Mutating an antibody Fv against a bacterial glutaredoxin domain-containing protein

The starting design was an antibody Fv with these chains: VH: QVQLQQPGAELVQPGTSVRLSCKASGYNYISDYIHWVKQRPGQGLEWIGEIIFFYGDTNYNEKFKTKATLTVDKSSSTAYMQLSSLTSEDSAVYYCTRESPKPQTIGYWGQGTLVTVSA VL: DIQMTQSPASLSASVGETVTITCRASGNIKINIAWYQQKQGKSPQLLVYNASRLLDGVPSRFSGSESGTQYSLKINSLQPEDFGSYYCQHRSDYSITFGSGTKLELK

Its target was a bacterial glutaredoxin domain-containing protein: MLDSKTTQITIYSTVWCGSCKTAKRFLSDQGFGFTEIDIEKENISREEMASMTKGLTVPQIVINSEPIGGFEDLLEYFK

Predicted complex (target, then binder):
């Protein structure tokens, strides 16, 4: 069970990403905060993101320093 | 096998409404967007809107906001588009398409439904 | 919103030729563009996503590229199965925009 006070969540995103909006809404609905990294604003290439996460597409979600993948993987993680 | 099943054709009268169906099968659809696209004979593709099964949230092309209504039924894995106040301009093929998370883009298309609005 | 201006509207070419189709975005879309092929009487099929990434199974003679707000689909050494219509597509959080299309015909 994840404790919202101690769980650190990072989302790699872009402004142009519908699934990123949905992932952020899902986390908020579950009571969690998160740090958002906009890869376009931060000039992070998709290849650079993939080297730090699980893939080339946004969102990419990291929970307590563990990359877990995208929105589908987030849903599985919270089952 | 991933499939989006659409009826092949609908013949309808002007001034009426029609509800087009798009049944998803063969994949985990809960996190996917379903998009609807119009193509008149000999014309290009026009995006109508999108809906996600998980929340039922929609976004529409402004051109179609009063013409189309998108819904989903999670229990039957089916997305719907209702077209209202039909005119000859609505005669077209209507595709449903799937935006999957891997790759994050539209990759699977239904076969399309040919809507014919008869005079 | 972002408009996609696609050119040319039609293009005649022979088997073995190399052709380039372009889309110009009205604003900064980075790599949020895809390319589709539609053969007569068929549904569109994805070729390229994120400007330059080929979908698995798409022949390597297809390539996508970008320069500023101009995006290109290049088809090297055309094959008979490559004739048809091509569309660019931009995806945002709230909408999708297709280019007007390019009909690639056998000369």
């Amino acid at each position: 069970m994840l404790d919202s006070k101690t769980t650190q969540i990072t989302i790699y995103s872009t402004v142009w990403c519908g699934s990123c909006k949905t992932a952020k809404r899902f986390l908020s609905d579950q009571g969690f905060g998160f740090t958002e990294i906009d890869i376009e604003k931060e000039n992070i290439s998709r290849e650079e993101m993939a080297s730090m996460t699980k893939g080339l597409t946004v969102p990419q979600i990291v929970i307590n320093s563990e990359p877990i993948g995208g929105f589908e993987d987030l849903l599985e993680y919270f089952k | 096998q991933v499939q989006l099943q659409q009826p092949g054709a609908e013949l309808v009268q002007p001034g009426t409404s029609v509800r087009l169906s798009c049944k998803a099968s063969g994949y985990n659809y809960i996190s996917d967007y379903i998009h609807w696209v119009k193509q008149r004979p000999g014309q290009g593709l026009e995006w109508i809107g999108e809906i996600i099964f998980f929340y039922g949230d929609t976004n529409y092309n402004e051109k179609f906001k009063t013409k189309a209504t998108l819904t989903v039924d999670k229990s039957s894995s089916t997305a719907y588009m209702q077209l209202s106040s039909l005119t000859s301009e609505d005669s077209a093929v209507y595709y449903c398409t799937r935006e999957s998370p891997k790759p994050q883009t539209i990759g699977y298309w239904g076969q399309g439904t040919l809507v014919t609005v008869s005079a | 919103d972002i408009q996609m201006t696609q050119s040319p509207a039609s293009l005649s070419a022979s088997v073995g030729e190399t052709v380039t189709i372009t889309c110009r975005a009205s604003g900064n879309i980075k790599i949020n563009i895809a390319w589709y092929q539609q053969k007569q009487g068929k549904s569109p099929q994805l070729l390229v996503y994120n400007a330059s990434r080929l979908l698995d199974g798409v022949p390597s003679r297809f390539s996508g590229s970008e320069s500023g707000t101009q995006y290109s689909l290049k088809i090297n050494s055309l094959q008979p199965e490559d004739f048809g219509s091509y569309y660019c597509q931009h995806r945002s959080d709230y909408s999708i925009t297709f280019g007007s299309g390019t009909k690639l015909e056998l000369k």

All structures and binding changes here were computed, not measured. Numbering is sequential along each chain.

The heavy chain initially lay against the target's helices. Heavy-chain Tyr33 met target Gly18, Ile52 met Thr22, Ser31 met Phe71, and Phe54 rested against Phe26 and Leu75. Heavy-chain Tyr55 and Asp57 engaged target Arg25, while heavy-chain Gln104 reached the target loop at Thr57 and Val58. Light-chain Asp93 and Tyr94 touched target Trp16 and Lys21, respectively. This design was the first reference.

Variant 1. Heavy-chain Tyr33Trp/Phe54Leu replaced a tyrosine hydrogen-bonded to the target's Gly18 backbone and a ring resting on target Phe26 and Leu75. Introduced into the binder, the pair lowered predicted affinity. No reliable pose emerged, so contacts could not explain the loss.

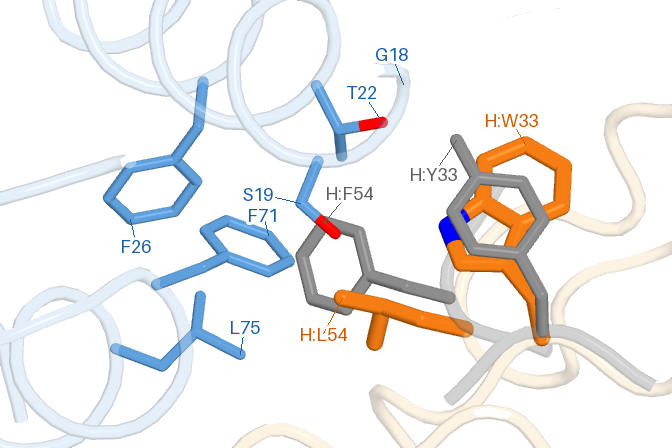
Heavy-chain Tyr33Trp/Phe54Leu laid onto the earlier pose, with old side chains gray, new ones orange and target residues, including Gly18, Phe26 and Leu75, blue. In every panel, a dashed line is a polar contact in that particular model; the description keeps to bonds found in a majority of the models.

Variant 2. Heavy-chain Ser31Ala/Tyr33Thr and light-chain Asn32Arg changed residues that met target Phe71, Gly18 and, faintly, Trp16, respectively. Predicted binding was greatly enhanced, and this variant became the reference. Light-chain Arg32 lay against target Trp16 and formed a salt bridge with Glu40. Heavy-chain Ala31 touched target Glu72, while Thr33 had no stable partner. Heavy-chain Ile52 and Phe54 gained target Gly18 and Thr22, and light-chain Asp93 gained Val15. Arginine plausibly suited an aromatic ring beside an acid, and the smaller threonine may have let its neighbours settle, but no mutation was isolated.

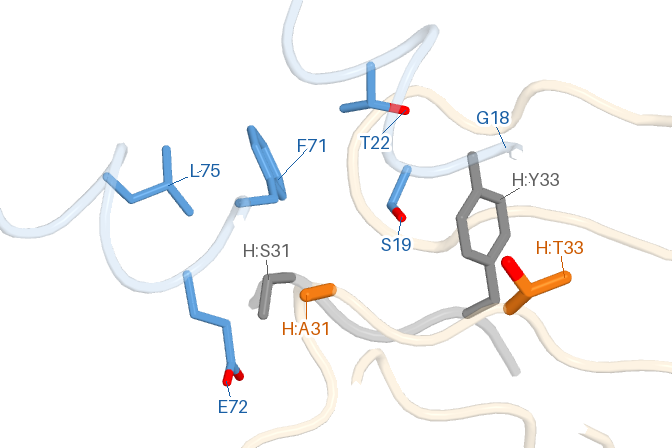
Heavy-chain Ser31Ala/Tyr33Thr near target Gly18, Phe71 and Glu72.

Variant 3. Heavy-chain Phe54Tyr/Asp57Leu came with light-chain Arg53Leu. The phenylalanine had sat among target Thr22, Phe26, Phe71 and Leu75, while the aspartate and arginine formed salt bridges with target Arg25 and Glu47. Modelled target engagement fell far below the reference. The binder could not be placed with confidence, perhaps because leucine could sustain neither charge pair.

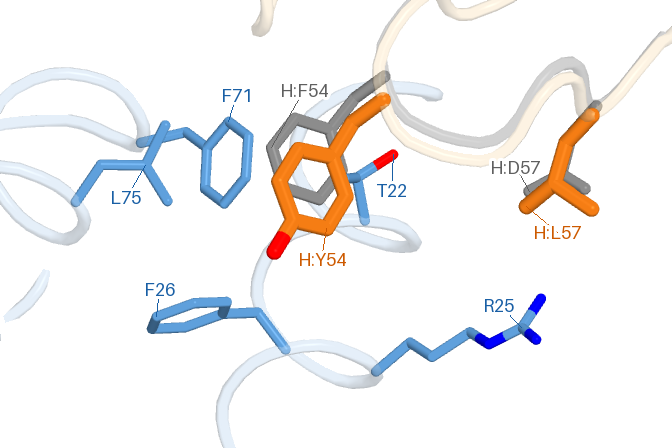
Heavy-chain Phe54Tyr/Asp57Leu near target Arg25, Phe26 and Phe71.

Variant 4. Heavy-chain Tyr55Gln removed a ring that lay on target Thr22 and Arg25 and hydrogen-bonded to Asp29. Light-chain Ser92Ile/Asp93Phe replaced residues grazing target Trp16 and touching Val15. Together they severely compromised predicted affinity. The pose was unresolved, leaving lost ring packing and added light-chain bulk as possible causes.

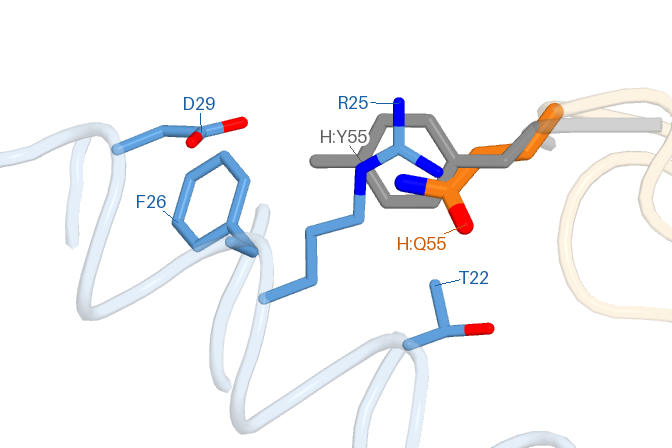
Heavy-chain Tyr55Gln laid onto the earlier pose beside target Thr22, Arg25 and Asp29.

Variant 5. Heavy-chain Ala31Glu/Tyr55Lys and light-chain Arg91Leu were examined, at positions facing target Glu72, the Arg25 helix and Trp16, respectively. Computed binding was greatly diminished, with no dependable pose. Placing glutamate near target Glu72 and lysine near Arg25 could have caused repulsion.

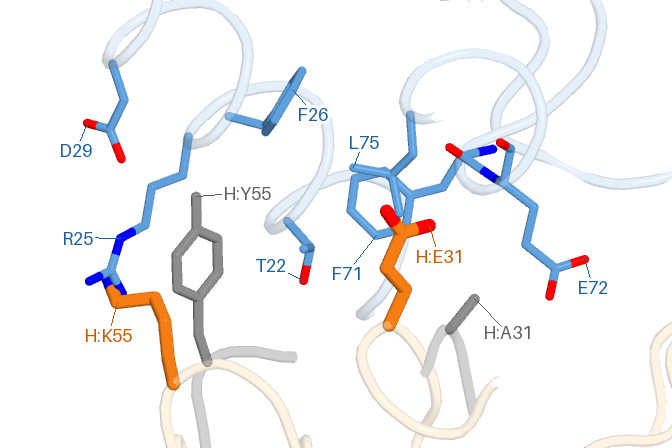
Heavy-chain Ala31Glu/Tyr55Lys laid onto the earlier pose near target Arg25, Asp29 and Glu72.

Variant 6. Heavy-chain Tyr55Trp/Pro101Thr/Gln104Leu altered the partner of target Asp29, a proline whose backbone bonded to target Thr57, and a glutamine nestled against target Trp16, Thr57 and Val58. That glutamine also hydrogen-bonded to target Ser19 and the Val58 backbone. Predicted engagement dropped sharply. The tryptophan kept its packing but lost the Asp29 bond, the threonine kept the backbone bond, and the leucine found no lasting contact. Losing glutamine's amide, which can both donate and accept hydrogen bonds, probably contributed.

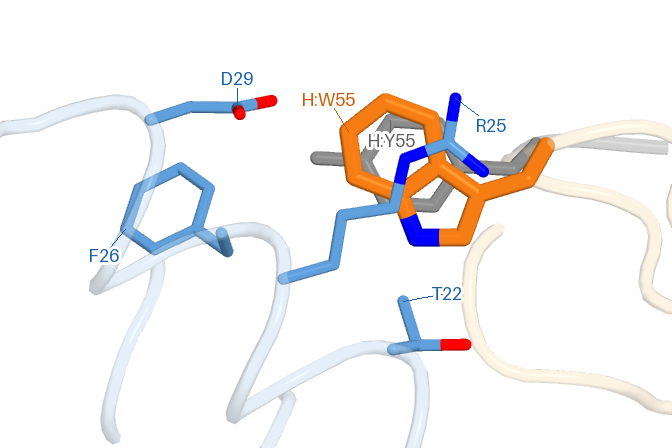
Heavy-chain Tyr55Trp beside target Thr22, Arg25 and Asp29.

Variant 7. Heavy-chain Pro103Tyr/Gln104Met and light-chain Arg91Leu replaced a proline grazing target Thr57, the same glutamine, and an arginine on target Trp16. The resulting predicted affinity was lower. The tyrosine made no stable contact, and the leucine still met Trp16. Methionine touched target Thr14, Arg46 and Val58 without the glutamine's hydrogen bonds, and light-chain Arg32 slipped off Trp16. New contacts, including those of heavy-chain Glu99 with target Trp16 and Gly18, apparently did not compensate.

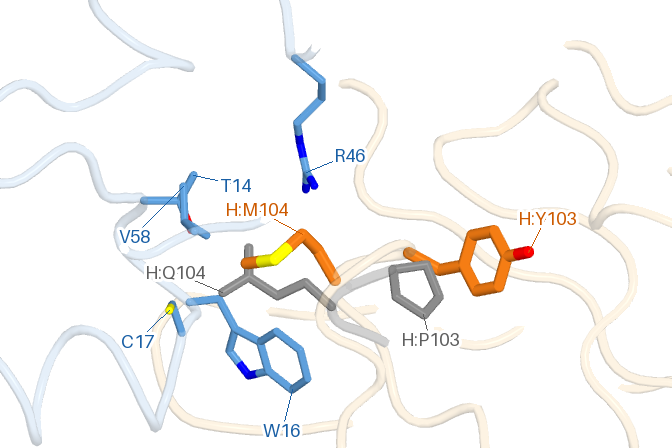
Heavy-chain Pro103Tyr/Gln104Met near target Thr14, Arg46 and Val58, with the old binder laid onto the new pose.

Variant 8. Heavy-chain Ala31Thr and light-chain Arg32Ser changed the alanine on target Glu72 and the arginine spanning target Trp16 and Glu40. Binding was predicted to be much weaker. The threonine touched target Phe71 and Glu72, and the serine retained Trp16, but the Glu40 salt bridge disappeared. Since packing survived at both positions, the missing charge pair was the likelier cause, although the threonine could not be excluded.

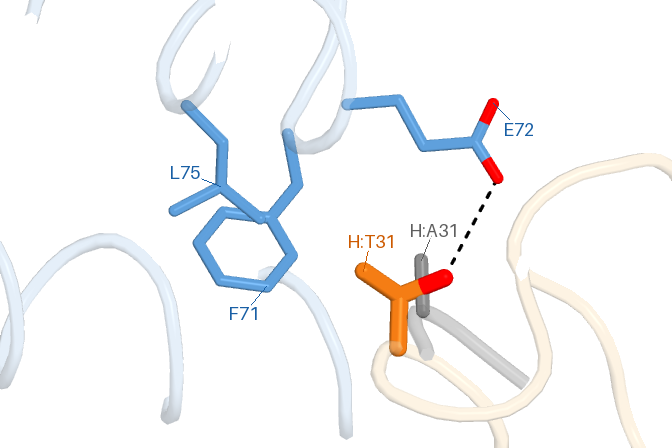
Heavy-chain Ala31Thr beside target Phe71, Glu72 and Leu75.

Variant 9. Heavy-chain Tyr55Glu/Gln104His and light-chain Asp93Trp altered contacts with the target's Arg25 helix, Val58 loop and Val15, respectively. Modelled engagement was greatly reduced relative to the reference. Without a trustworthy pose, the loss could not be traced to any contact.

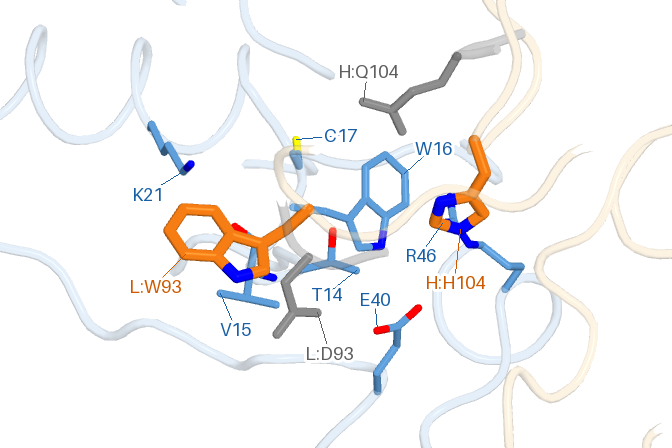
Light-chain Asp93Trp and heavy-chain Gln104His laid onto the earlier pose near target Val15, Trp16 and Glu40.

Variant 10. Heavy-chain Phe54Tyr/Tyr55Phe swapped the rings lying on the target's helices, and light-chain Lys30Gly removed a side chain that touched target Glu40 and hydrogen-bonded to Asn43. Introduced together, they gave a far lower predicted affinity. Both rings stayed packed, but the bond to target Asp29 was gone and the glycine had no stable contact. Heavy-chain Gln104 also left target Trp16, and light-chain Asp93 left Val15. A loosened hold around Trp16 and Glu40 may have contributed.

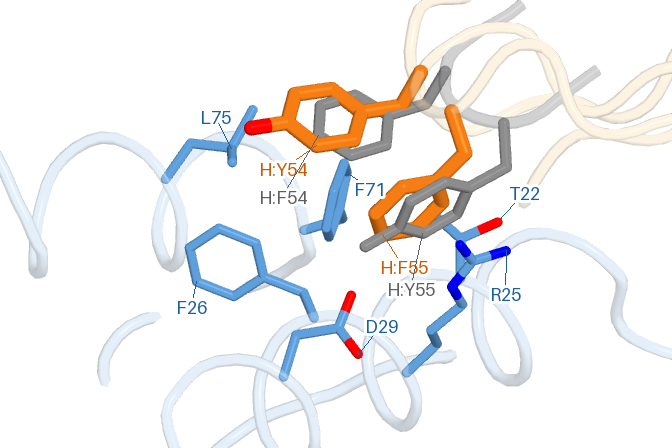
Heavy-chain Phe54Tyr/Tyr55Phe near target Phe26, Asp29 and Phe71.

Variant 11. Heavy-chain Gln104Asn shortened the amide side chain reaching target Ser19 and Val58, and light-chain Arg53Asp replaced the arginine on target Glu47 and Leu56. Computed binding was diminished. The asparagine retained only target Trp16, and the aspartate had no steady partner. The shorter amide probably could not reach far enough, and an acid would be expected to repel Glu47.

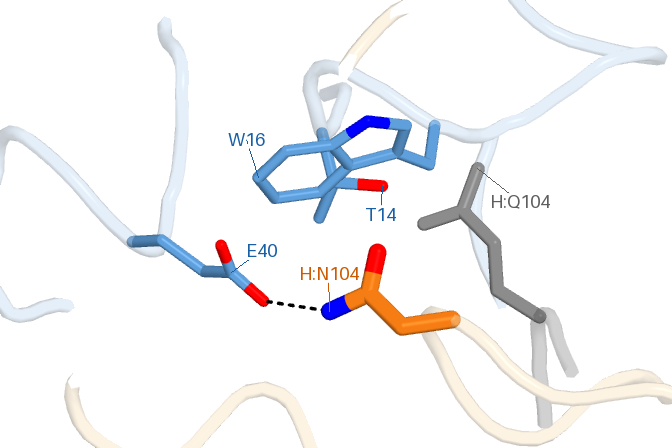
Heavy-chain Gln104Asn near target Thr14, Trp16 and Glu40, with the old binder laid onto the new pose.

Variant 12. Heavy-chain Phe54Tyr/Pro101Gly changed the ring in the target's hydrophobic patch and the proline bonded to target Thr57. Predicted engagement was comparable to the reference, which was retained. The tyrosine touched target Thr22, Phe71 and Leu75, and the glycine kept the Thr57 bond, presumably because it needed only backbone atoms. Heavy-chain Tyr55 gained a bond to the target's Phe26 backbone, possibly offset by heavy-chain Asp32 approaching the like-charged target Glu72.

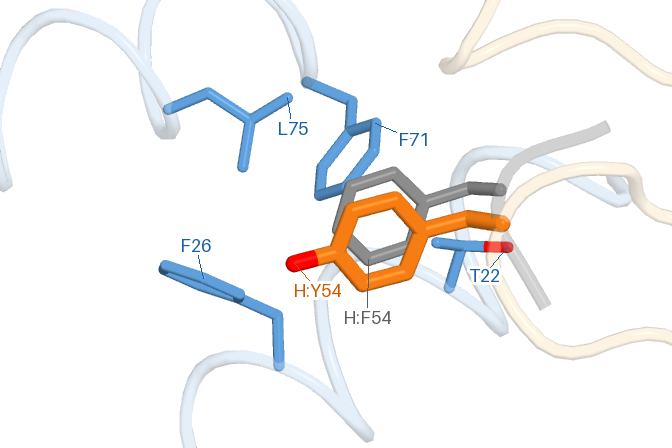
Heavy-chain Phe54Tyr among target Thr22, Phe26, Phe71 and Leu75.

Variant 13. Heavy-chain Asn28Tyr/Gln104Tyr replaced an asparagine brushing target Glu72 and the glutamine bonded to target Ser19 and Val58. The pair severely compromised predicted affinity. The pose shifted: heavy-chain Tyr28 lay on Glu72, Tyr104 kept only target Trp16, and light-chain Arg32 lost that tryptophan. A bulky ring seemed unable to follow the glutamine's path to the loop backbone.

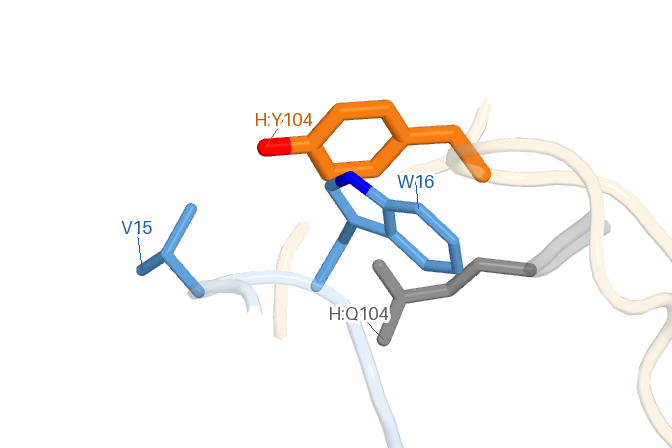
Heavy-chain Gln104Tyr near target Val15 and Trp16, with the old binder laid onto the new pose.

Variant 14. Heavy-chain Phe54Leu and light-chain Arg91Val were examined, at the target's hydrophobic patch and Trp16, respectively. Modelled binding was weakened. The valine still touched Trp16, but the leucine kept only target Thr22, losing Phe26, Phe71 and Leu75. The binder moved, and heavy-chain Gln104 traded its bond with target Val58 for one with Glu40. Leucine, though hydrophobic, may have been too small to span the patch.

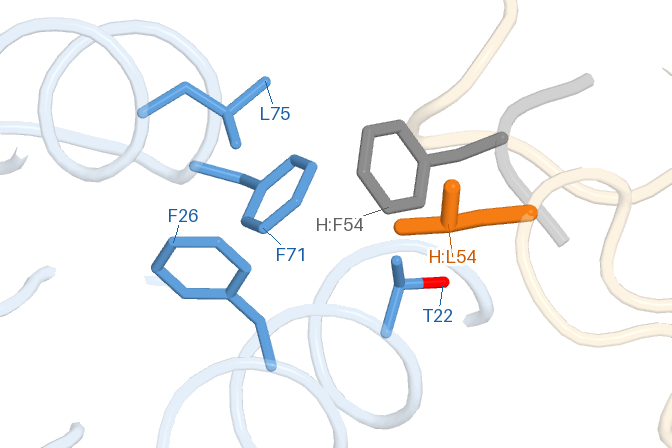
Heavy-chain Phe54Leu with target Thr22, Phe26, Phe71 and Leu75.

Variant 15. Heavy-chain Tyr55Glu/Pro101Asn and light-chain Arg91Val replaced partners of target Asp29, Thr57 and Trp16, respectively. The predicted effect on engagement was a large reduction. No credible pose was found, though exchanging a ring for an acid near Asp29 was a plausible liability.

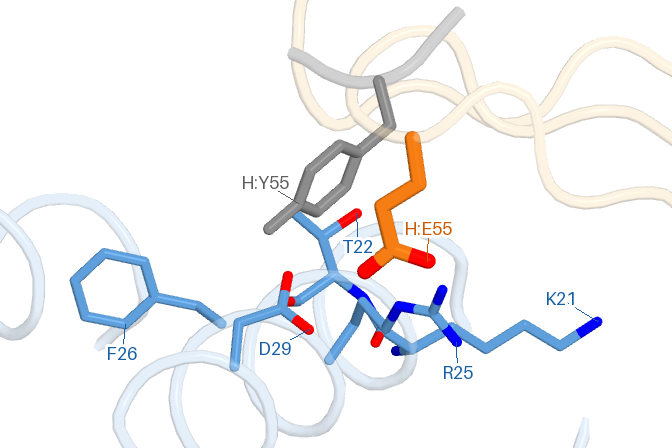
Heavy-chain Tyr55Glu near target Lys21, Arg25 and Asp29.

Variant 16. Heavy-chain Ile52Asp/Phe54Tyr changed the isoleucine on target Gly18 and the ring in the hydrophobic patch. Introduced into the binder, they improved predicted affinity, and this variant became the reference. The aspartate only grazed target Thr22, the new tyrosine covered target Thr22, Phe26, Phe71 and Leu75, and heavy-chain Tyr55 gained packing against Phe26. Phe54Tyr had brought no gain alongside Pro101Gly, which suggested that Ile52Asp or the pairing mattered, perhaps by letting both rings settle. The aspartate's own contacts did not explain the gain.

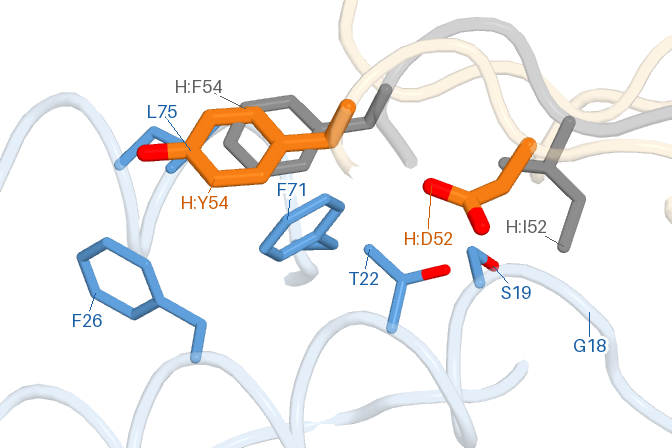
Heavy-chain Ile52Asp/Phe54Tyr near target Gly18, Thr22, Phe26 and Phe71.

Variant 17. Light-chain Arg91Asp/Asp93Val replaced an arginine that now both lay on target Trp16 and bonded to its backbone, and an aspartate touching target Val15. Predicted binding was diminished. Both new residues kept the packing, but the backbone bond vanished. Light-chain Arg32 also lost its salt bridge to target Glu40, while heavy-chain Pro101 lost its Thr57 bond and Gln104 its Trp16 contact. The charge reversal may have unsettled this whole region.

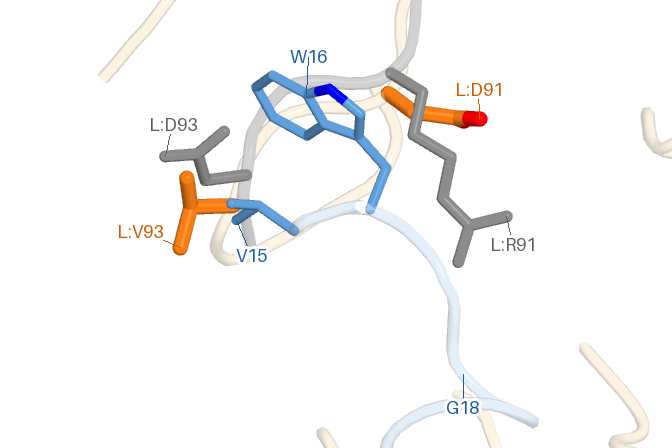
Light-chain Arg91Asp/Asp93Val beside target Val15, Trp16 and Gly18.

Variant 18. Heavy-chain Tyr55Phe/Pro101Gly/Lys102Tyr changed the residues bonded to target Asp29 and Thr57, plus a lysine with no stable partner. Modelled engagement was comparable to the reference, and the mutations were not kept. The phenylalanine stayed on target Thr22, Arg25 and Phe26 without the Asp29 bond, suggesting that the ring mattered more than the hydroxyl. The new tyrosine made no lasting contact, the glycine only brushed the target loop, and heavy-chain Gln104 lost target Val58. Why those losses cost so little was unclear.

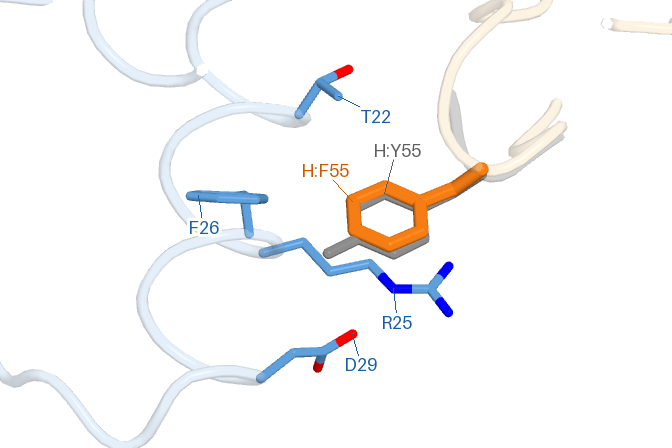
Heavy-chain Tyr55Phe beside target Thr22, Arg25, Phe26 and Asp29.

The best design was variant 16, carrying heavy-chain Ser31Ala/Tyr33Thr/Ile52Asp/Phe54Tyr and light-chain Asn32Arg. Its predicted binding was far better than that of the start, and its interface was modelled with moderate confidence.

Final sequences: VH: QVQLQQPGAELVQPGTSVRLSCKASGYNYIADTIHWVKQRPGQGLEWIGEIDFYYGDTNYNEKFKTKATLTVDKSSSTAYMQLSSLTSEDSAVYYCTRESPKPQTIGYWGQGTLVTVSA VL: DIQMTQSPASLSASVGETVTITCRASGNIKIRIAWYQQKQGKSPQLLVYNASRLLDGVPSRFSGSESGTQYSLKINSLQPEDFGSYYCQHRSDYSITFGSGTKLELK

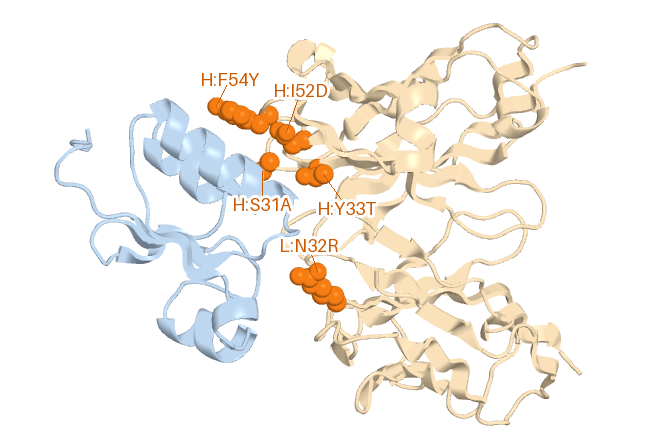
The whole final complex, with the target pale blue, the binder pale orange and side chains that differ from the start as orange spheres.

On the target's helices, the predictions favored neighbouring aromatic rings: tyrosine or phenylalanine at heavy-chain 54 for target Phe26, Phe71 and Leu75, and at heavy-chain 55 along target Thr22 and Arg25. Small residues at heavy-chain 31 and 33 and aspartate at 52 accompanied the gains. Around target Trp16, they favored arginines at light-chain 32 and 91 and glutamine at heavy-chain 104, whose amide reached the target's Val58 backbone. The preferred charges were complementary, with light-chain Arg32 and Arg53 facing target Glu40 and Glu47, and heavy-chain Asp57 facing target Arg25. Heavy-chain 101 bonded through its backbone and tolerated glycine.

The predictions disfavored variants that broke those salt bridges, replaced heavy-chain Gln104 or light-chain Arg91, removed light-chain Lys30, or put a non-aromatic residue at heavy-chain 54 or 55. Because every variant combined mutations, each of these preferences remained an inference.